User: How does a small helical binder grip a site where greasy and aromatic side chains lie among charged ones? The target is a PBP domain-containing protein from Chromatiaceae, and the minibinder has 67 residues.

Target: MSCSCLHLVQAQTIIINPSVHLTCIDQNTARLLFTMRIQQWPNQEHLPVRVFVLADDNPVHREFTKTVLEIFPYQLRHVWDRQLFSGTGQVPITLTSEQEMIMSIAKTPGAIGYVSILPKNSNVYTLRLE

Starting binder: QSPVERVVAEGRAKLRRQGFTERDLNIIAFRYEDEVEERGPENVSFSEKQEMFEKAIQDFREEIARQ

Folding the sequences together gives this model.
């Protein structure tokens, strides 16, 4: 009786620094955050949004973009590239692993990112999509 | 409701009747919105916005055909 216990579907979870006092957002707001179109947390006027992502070729990143944001990964890259070249300088910080993601989110006020696996006792909060 | 939002709302309604999934609609709308933002919404008439939305639909169909 092992087949039903092997739900290996990894659900990517948005994680935030505890300084962000939100428990949920809608999907459109998630897209605005990850496309860098929201630069301050709306509930906290002086808390900048700090976006962390994994590399474009990382399977967790690709799945997050397709299933949570519901856009193609190349569309997200296109937006970031345009923002980089427009002179705003607002692009996400790219990290190399989920461990680095968790550590970076835990130590950075206003931070947002994602993981496929969130260990117990991590110093981050989860953000639900409604 | 901004003109960009109105085009998206009308386009979504039309495409839902044609059987597009909500995921498809999100992908199409995102491309349209990104294109309008790139040109500047004030530089694009309402009829041009409608044409750009139709182009976003076509771009999506071409992308799916390549997959």
């Amino acid at each position: 009786m092992s087949c039903s216990c092997l739900h290996l579907v990894q659900a990517q979870t948005i994680i935030i620094n505890p300084s962000v006092h939100l428990t949920c957002i809608d999907q459109n707001t998630a897209r605005l955050l990850f496309t860098m179109r929201i630069q301050q947390w709306p509930n906290q006027e002086h808390l900048p949004v700090r976006v962390f992502v994994l590399a474009d070729d990382n399977p967790v990143h690709r799945e997050f973009t397709k299933t949570v944001l519901e856009i193609f990964p190349y569309q997200l890259r296109h937006v970031w590239d345009r923002q980089l070249f427009s002179g705003t300088g607002q692009v996400p910080i790219t990290l190399t692993s989920e461990q680095e993601m968790i550590m970076s989110i835990a130590k950075t006020p206003g931070a947002i990112g994602y993981v496929s696996i969130l260990p117990k006792n991590s110093n981050v909060y989860t953000l639900r999509l409604e | 409701q901004s003109p960009v939002e109105r085009v998206v709302a009308e386009g979504r309604a039309k495409l839902r009747r044609q059987g597009f999934t909500e995921r498809d609609l999100n992908i199409i709308a995102f491309r349209y919105e990104d294109e309008v933002e790139e040109r500047g919404p004030e530089n694009v008439s309402f009829s041009e916005k409608q044409e750009m939305f139709e182009k976003a639909i076509q771009d999506f169909r071409e992308e799916i055909a390549r997959q």

Advisor: It has to cover the nonpolar surface while giving nearby charges suitable partners. In the starting model, binder helix 2 runs from the target's Glu70, Ile71 and Phe72 loop along a helix bearing Gln75, His78, Val79 and Arg82. Binder helix 3 meets the target's Phe72 and Tyr74. All structures and changes in binding here are computed, not measured.

User: Take the starting binder as the reference, meaning the best so far. Would a candidate with aspartate in place of Phe60 bind better or worse?

Advisor: Worse, by prediction. Phe60, in helix 3, rests against the target's Phe72, and with aspartate no reliable bound arrangement emerges. A small charged group is probably a poor partner for that ring.

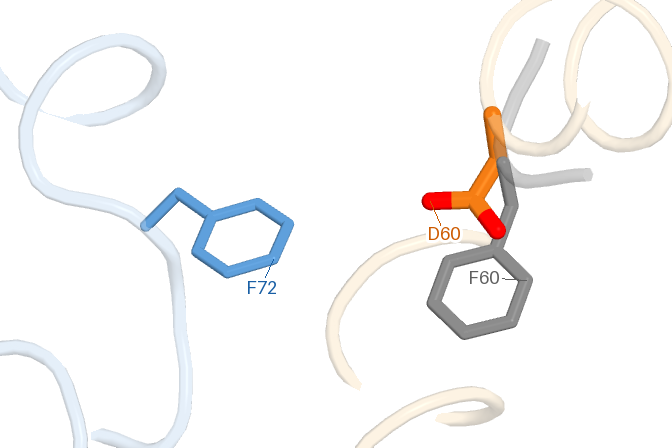
Aspartate in place of Phe60 near target Phe72, with the old side chain gray, the new one orange and target residues blue. Each close-up shows one of several predicted models, with close polar atoms joined by dashes; a bond that most other predictions lack is treated as absent in the text.

User: My colleague thinks isoleucine in place of the binder's Arg31 weakens binding. Is that true?

Advisor: No, predicted binding is stronger. In helix 2, the arginine only grazes target Gln75, whereas isoleucine lies against target Phe72. Binder Ile64 also reaches that ring, while binder Ile27 trades target Ile71 and Gln75 for Glu70. Better nonpolar cover for Phe72 plausibly explains the gain. This candidate becomes the reference.

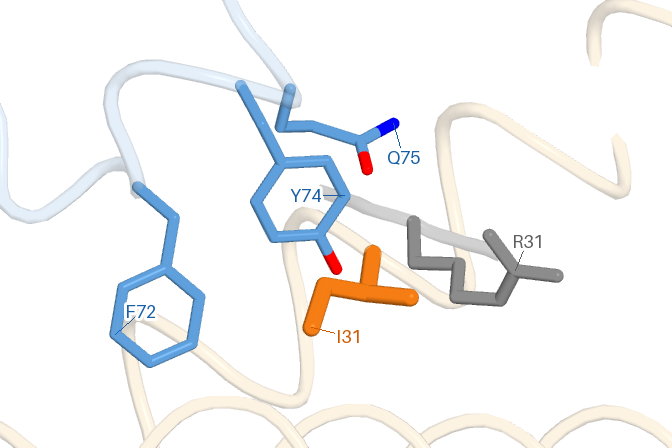
Isoleucine in place of binder Arg31, with target Phe72, Tyr74 and Gln75.

User: Does isoleucine in place of Phe60 enhance affinity?

Advisor: No, predicted affinity is greatly diminished. Where phenylalanine meets target Phe72, isoleucine leaves the complex without a dependable model. Greasiness alone seems insufficient, so the ring's flat shape may matter.

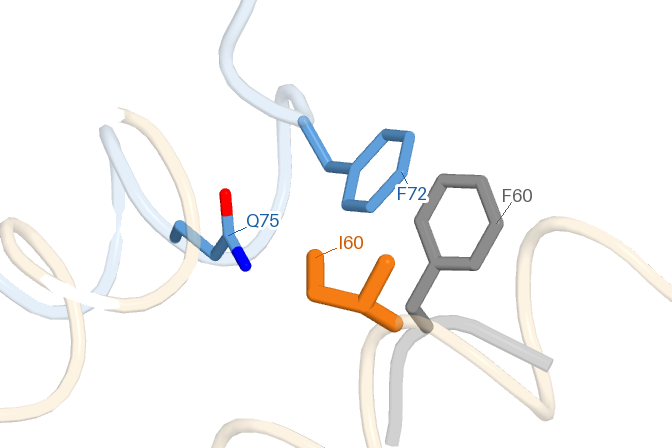
Isoleucine in place of Phe60, with target Phe72 and Gln75.

User: Does valine in place of Gln67 impair binding?

Advisor: Yes, in the prediction. This terminal glutamine brushes target Lys66 and Phe72, and valine makes no lasting contact. Binder Ile64 also leaves Phe72, and binder Glu37 loses a salt bridge to target Arg37. The cost may lie in these indirect losses.

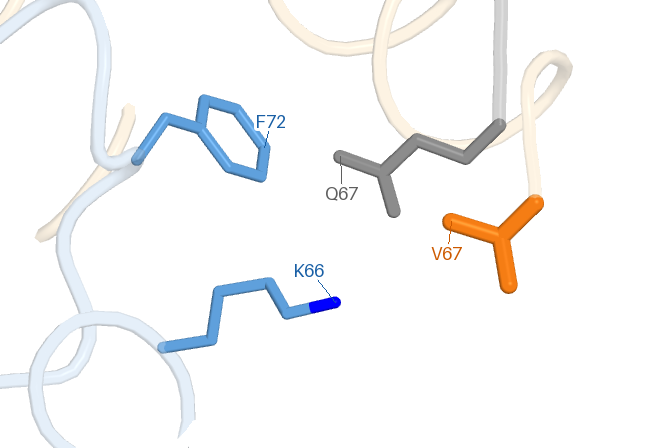
Valine in place of Gln67, with target Lys66 and Phe72.

User: Does asparagine in place of Asp59 sacrifice binding strength?

Advisor: Yes, predicted strength falls. The helix 3 aspartate only skims target Tyr74, and its neutral counterpart has no consistent partner. So faint a contact does not readily explain the result.

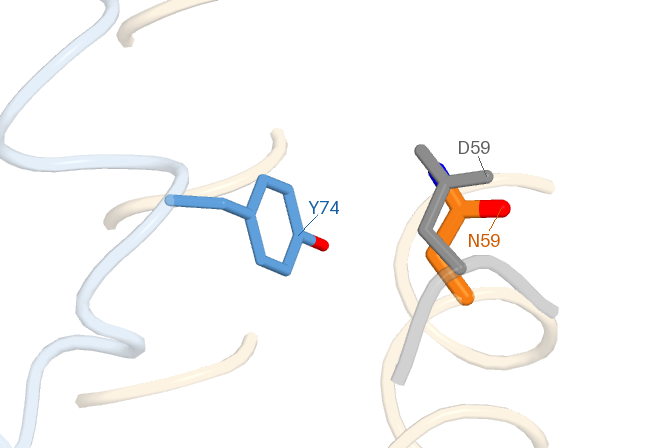
Asparagine in place of Asp59, with target Tyr74.

User: Would lysine in place of Glu38 bind better or worse than the reference?

Advisor: Neither; it is predicted to be about the same. Glu38, in helix 2, leans on target Arg82, which lysine hardly reaches. Tolerating a charge reversal suggests this contact contributes little here. The reference keeps glutamate.

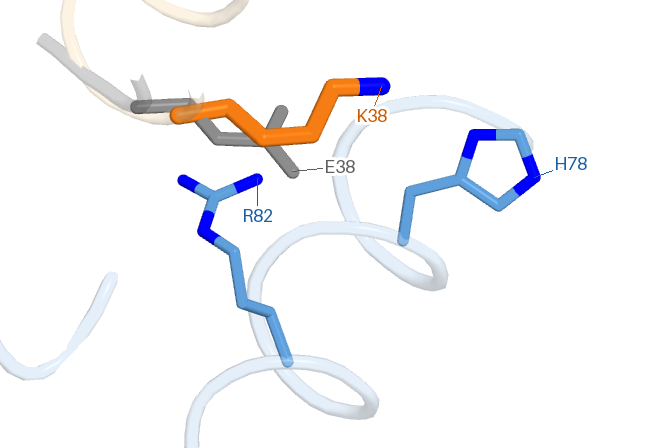
Lysine in place of Glu38, with target His78 and Arg82.

User: My colleague expects poorer binding with serine in place of Arg23 and lysine in place of Phe30. Do the predictions agree?

Advisor: Yes, predicted binding is far poorer, with no trustworthy placement of the binder. In the reference, Arg23 hydrogen bonds to the target's Lys66 backbone and touches its Glu70. Phe30 nestles among target Arg31, Thr35, Ile71, Gln75 and Val79. Putting a charge in that partly greasy hollow looks costly, but the two helix 2 mutations cannot be separated.

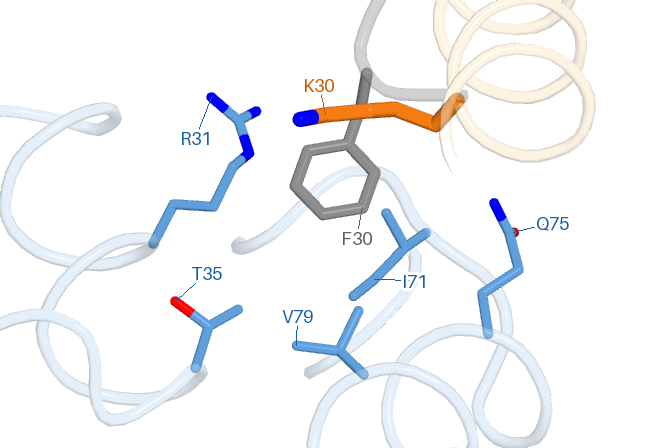
Lysine in place of Phe30, with target Arg31, Thr35, Ile71, Gln75 and Val79.

User: Is affinity enhanced with leucine in place of Phe30 and aspartate in place of Glu63?

Advisor: No, computed affinity is much diminished, and the docking is uncertain. Leucine offers less bulk for the hollow Phe30 fills. Aspartate shortens a helix 3 side chain that lies against target Phe72 and Tyr74. Either could be responsible.

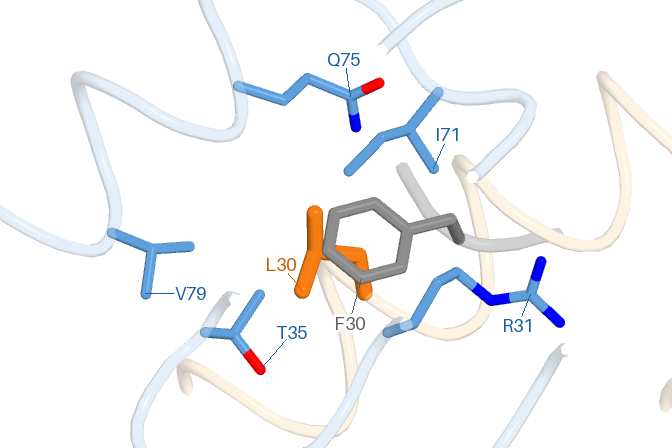
Leucine in place of Phe30, with target Arg31, Thr35, Ile71, Gln75 and Val79.

User: Do tyrosine in place of Glu38 and serine in place of Gln67 impair binding?

Advisor: Yes, modelled binding is impaired. Tyrosine still rests on target Arg82, while serine loses glutamine's light contacts. Binder Arg23 and Glu35 gain salt bridges to target Glu70 and Arg82, respectively. However, binder Asn26 loses hydrogen bonds to target Arg31 and Glu70, and binder Glu37 parts from target Arg37. Neither mutation can be blamed alone.

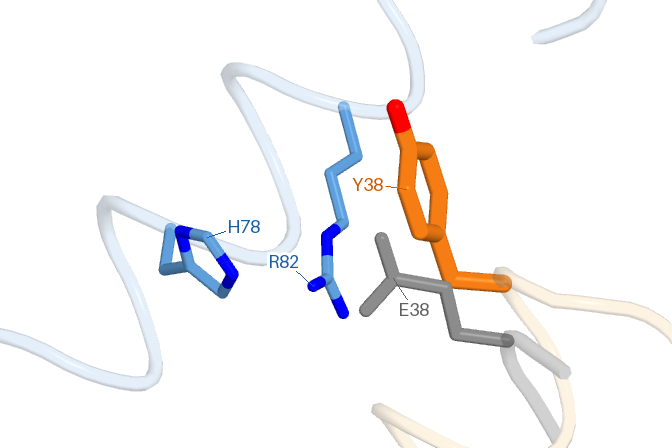
Tyrosine in place of Glu38, with target His78 and Arg82.

User: Does glutamate in place of Asp34 sacrifice strength?

Advisor: Yes, predicted strength is sacrificed. Asp34, in helix 2, hydrogen bonds to target Gln75 and forms a salt bridge with Arg82. Glutamate keeps that bridge and reaches target Arg37 and Val79, but drops Gln75. Meanwhile, binder Phe30 loses Val79 and binder Glu37 loses Arg37, so the new contacts may come at its neighbours' expense.

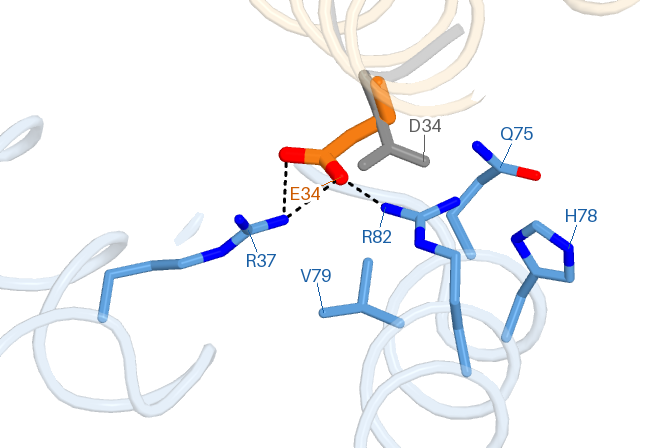
Glutamate in place of Asp34, with target Arg37, Gln75, His78, Val79 and Arg82.

User: Would threonine in place of Arg23 bind better or worse?

Advisor: Far better, by prediction. Arginine's hydrogen bond to the target's Lys66 backbone gives way to one from threonine to target Glu70, against which it also sits. A less flexible donor may suit that carboxylate, although binder Glu37 loses its salt bridge. This becomes the reference, carrying Thr23 and Ile31.

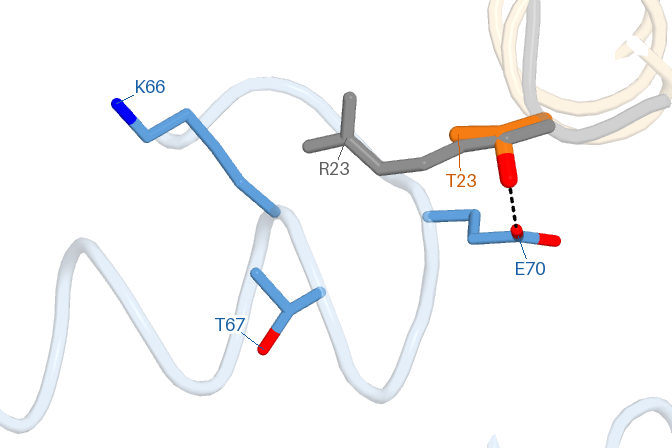
Threonine in place of Arg23, with target Lys66, Thr67 and Glu70.

User: Is my colleague right that tryptophan in place of Glu38, with methionine in place of Phe60, binds more poorly?

Advisor: Yes, far more poorly in the prediction, which finds no convincing complex. In this reference, Glu38 hydrogen bonds to target His78 and pairs with Arg82, and tryptophan removes its charge. Methionine removes the ring facing target Phe72. That fits the other results at position 60, though tryptophan may contribute.

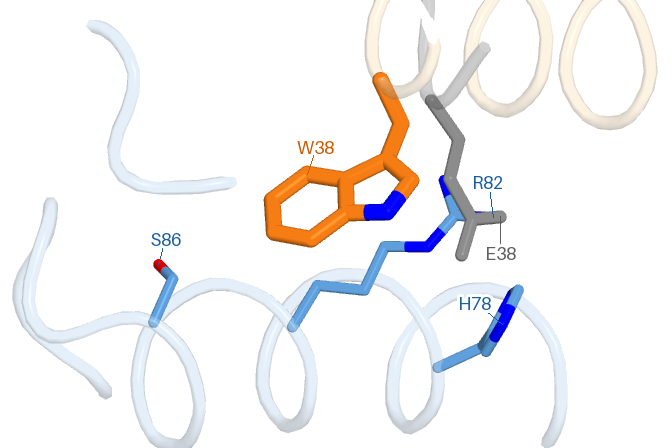
Tryptophan in place of Glu38, with target His78, Arg82 and Ser86.

User: Does glutamate in place of Gln67 enhance affinity?

Advisor: No, predicted affinity is comparable. Glutamine's glancing contacts give way to a salt bridge with target Lys66. At an exposed chain end, water competes for both charges, which may explain why it adds so little. The reference stays.

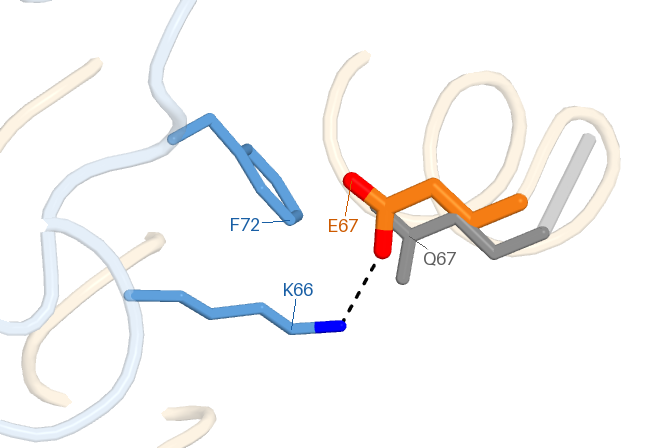
Glutamate in place of Gln67, with target Lys66 and Phe72.

User: Does leucine in place of Phe60 impair binding?

Advisor: Yes, severely, according to the prediction. The ring contact with target Phe72 is removed, and the binder's position becomes unclear. Like isoleucine, leucine is nonpolar but lacks a broad aromatic face. That face may support both the interface and the binder's own fold.

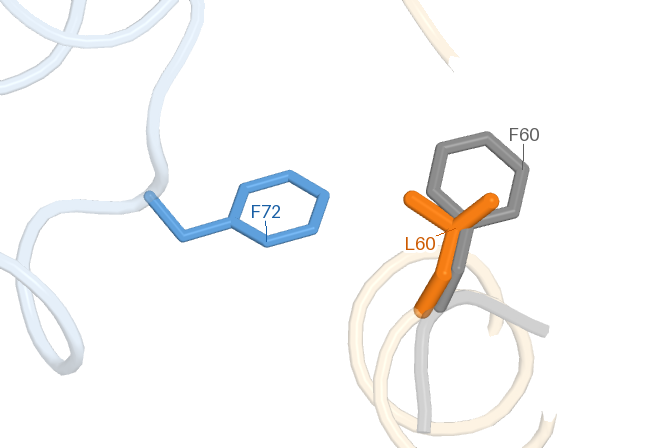
Leucine in place of Phe60, with target Phe72.

User: Do histidine in place of Thr23 and methionine in place of Ile27 sacrifice strength?

Advisor: No, predicted strength improves. Histidine keeps threonine's hydrogen bond and close contact with target Glu70. Methionine, also in helix 2, retains isoleucine's contacts with target Glu70 and Phe72 and adds Ile71, perhaps because its unbranched chain follows the loop more closely. Binder Asp34 gains a hydrogen bond to target His78. Credit cannot be divided, and both mutations join Ile31 in the reference.

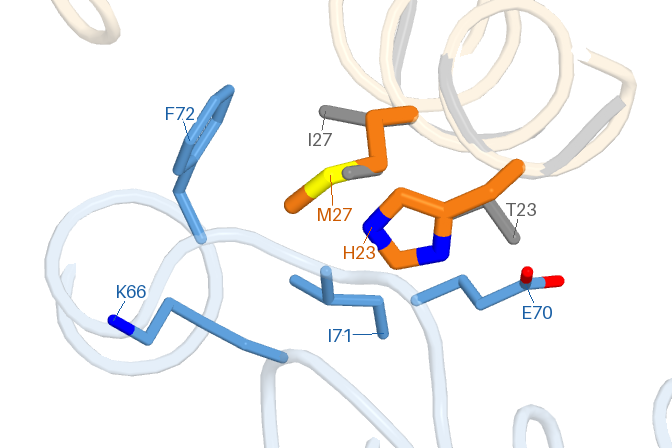
Methionine in place of Ile27 and histidine in place of Thr23, with target Lys66, Glu70, Ile71 and Phe72.

User: Would aspartate in place of Asn26, with arginine in place of Glu38, bind better or worse?

Advisor: Far worse, as modelled. Asn26, in helix 2, hydrogen bonds to target Glu70. Aspartate instead sets a negative charge beside it, despite gaining a backbone hydrogen bond with target Arg31. Arginine still touches target Arg82 but forfeits the salt bridge, and binder Asp34 loses His78. Since lysine is tolerated at 38 in an earlier reference, repulsion at 26 is the likelier cause, though it is not isolated.

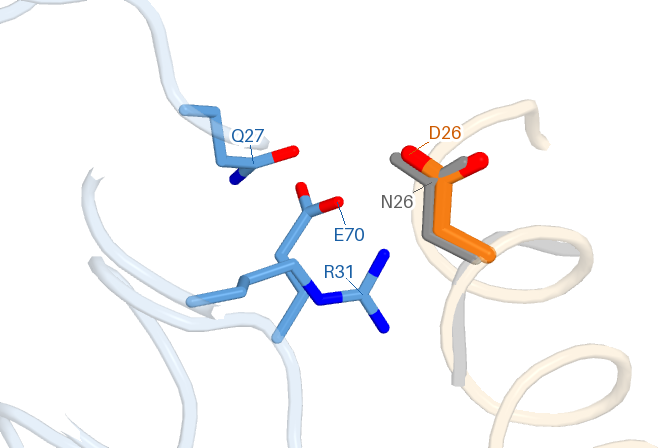
Aspartate in place of Asn26, with target Gln27, Arg31 and Glu70.

User: My colleague thinks glutamine in place of Asp34 binds more poorly. Is that so?

Advisor: No, predicted binding is comparable. Aspartate's links to target His78 and Arg82 give way to hydrogen bonds with target Arg37 and Arg82, plus contact with Val79. Charge therefore seems dispensable here, and length alone cannot explain glutamate's result. The reference keeps Asp34.

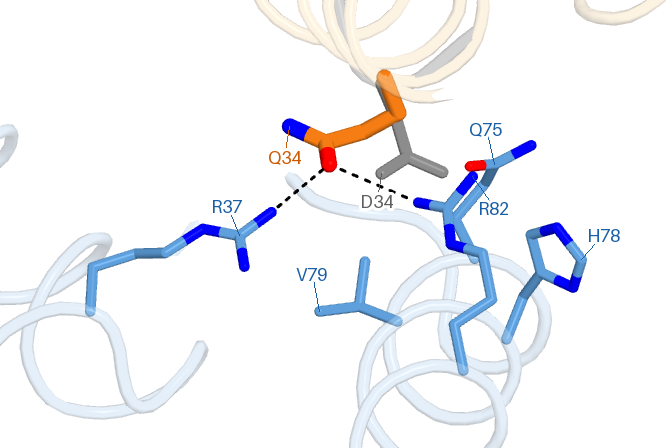
Glutamine in place of Asp34, with target Arg37, Gln75, His78, Val79 and Arg82.

User: Does aspartate in place of Glu63, on its own, enhance affinity?

Advisor: No, predicted affinity drops sharply. Aspartate keeps glutamate's contacts with target Phe72 and Tyr74 and even hydrogen bonds to Tyr74, while binder Glu38 loses its salt bridge to Arg82. These contacts hardly explain so large a loss, though the shorter chain may hold its charge too near the rings. This mutation could also account for the earlier result with leucine at 30.

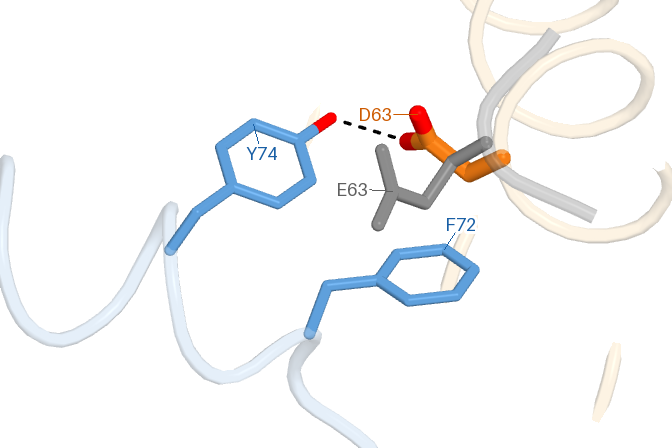
Aspartate in place of Glu63, with target Phe72 and Tyr74.

User: Which design comes out best overall?

Advisor: The one carrying His23, Met27 and Ile31. It is predicted to bind far better than the starting binder, with a confidently modelled interface.

Final binder: QSPVERVVAEGRAKLRRQGFTEHDLNMIAFIYEDEVEERGPENVSFSEKQEMFEKAIQDFREEIARQ

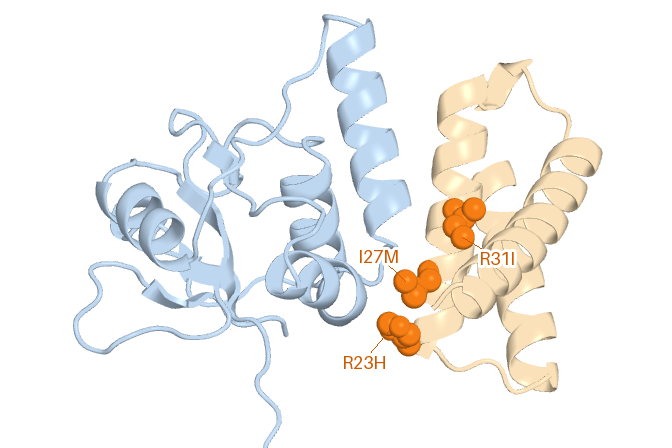
The whole final complex, with the target pale blue, the binder pale orange and side chains that differ from the start as orange spheres.

User: What does this target want from a binder?

Advisor: The predictions favor surrounding the target's Phe72 with nonpolar side chains: binder Met27, Ile31, Ile64 and an aromatic Phe60. Binder Glu63 lies across that ring and target Tyr74. Binder Phe30 fills the hollow by target Ile71 and Val79, although it is never changed alone.

Beside target Glu70, they favor hydrogen bond donors: threonine or histidine at binder position 23, and asparagine at 26. Near target Arg82, aspartate or glutamine suits position 34, while 38 accepts glutamate or lysine.

They disfavor losing the ring at 60, shortening Glu63, glutamate at 34, asparagine at 59, valine at 67 and, probably, negative charge at 26. An added salt bridge or hydrogen bond does not by itself improve predicted binding.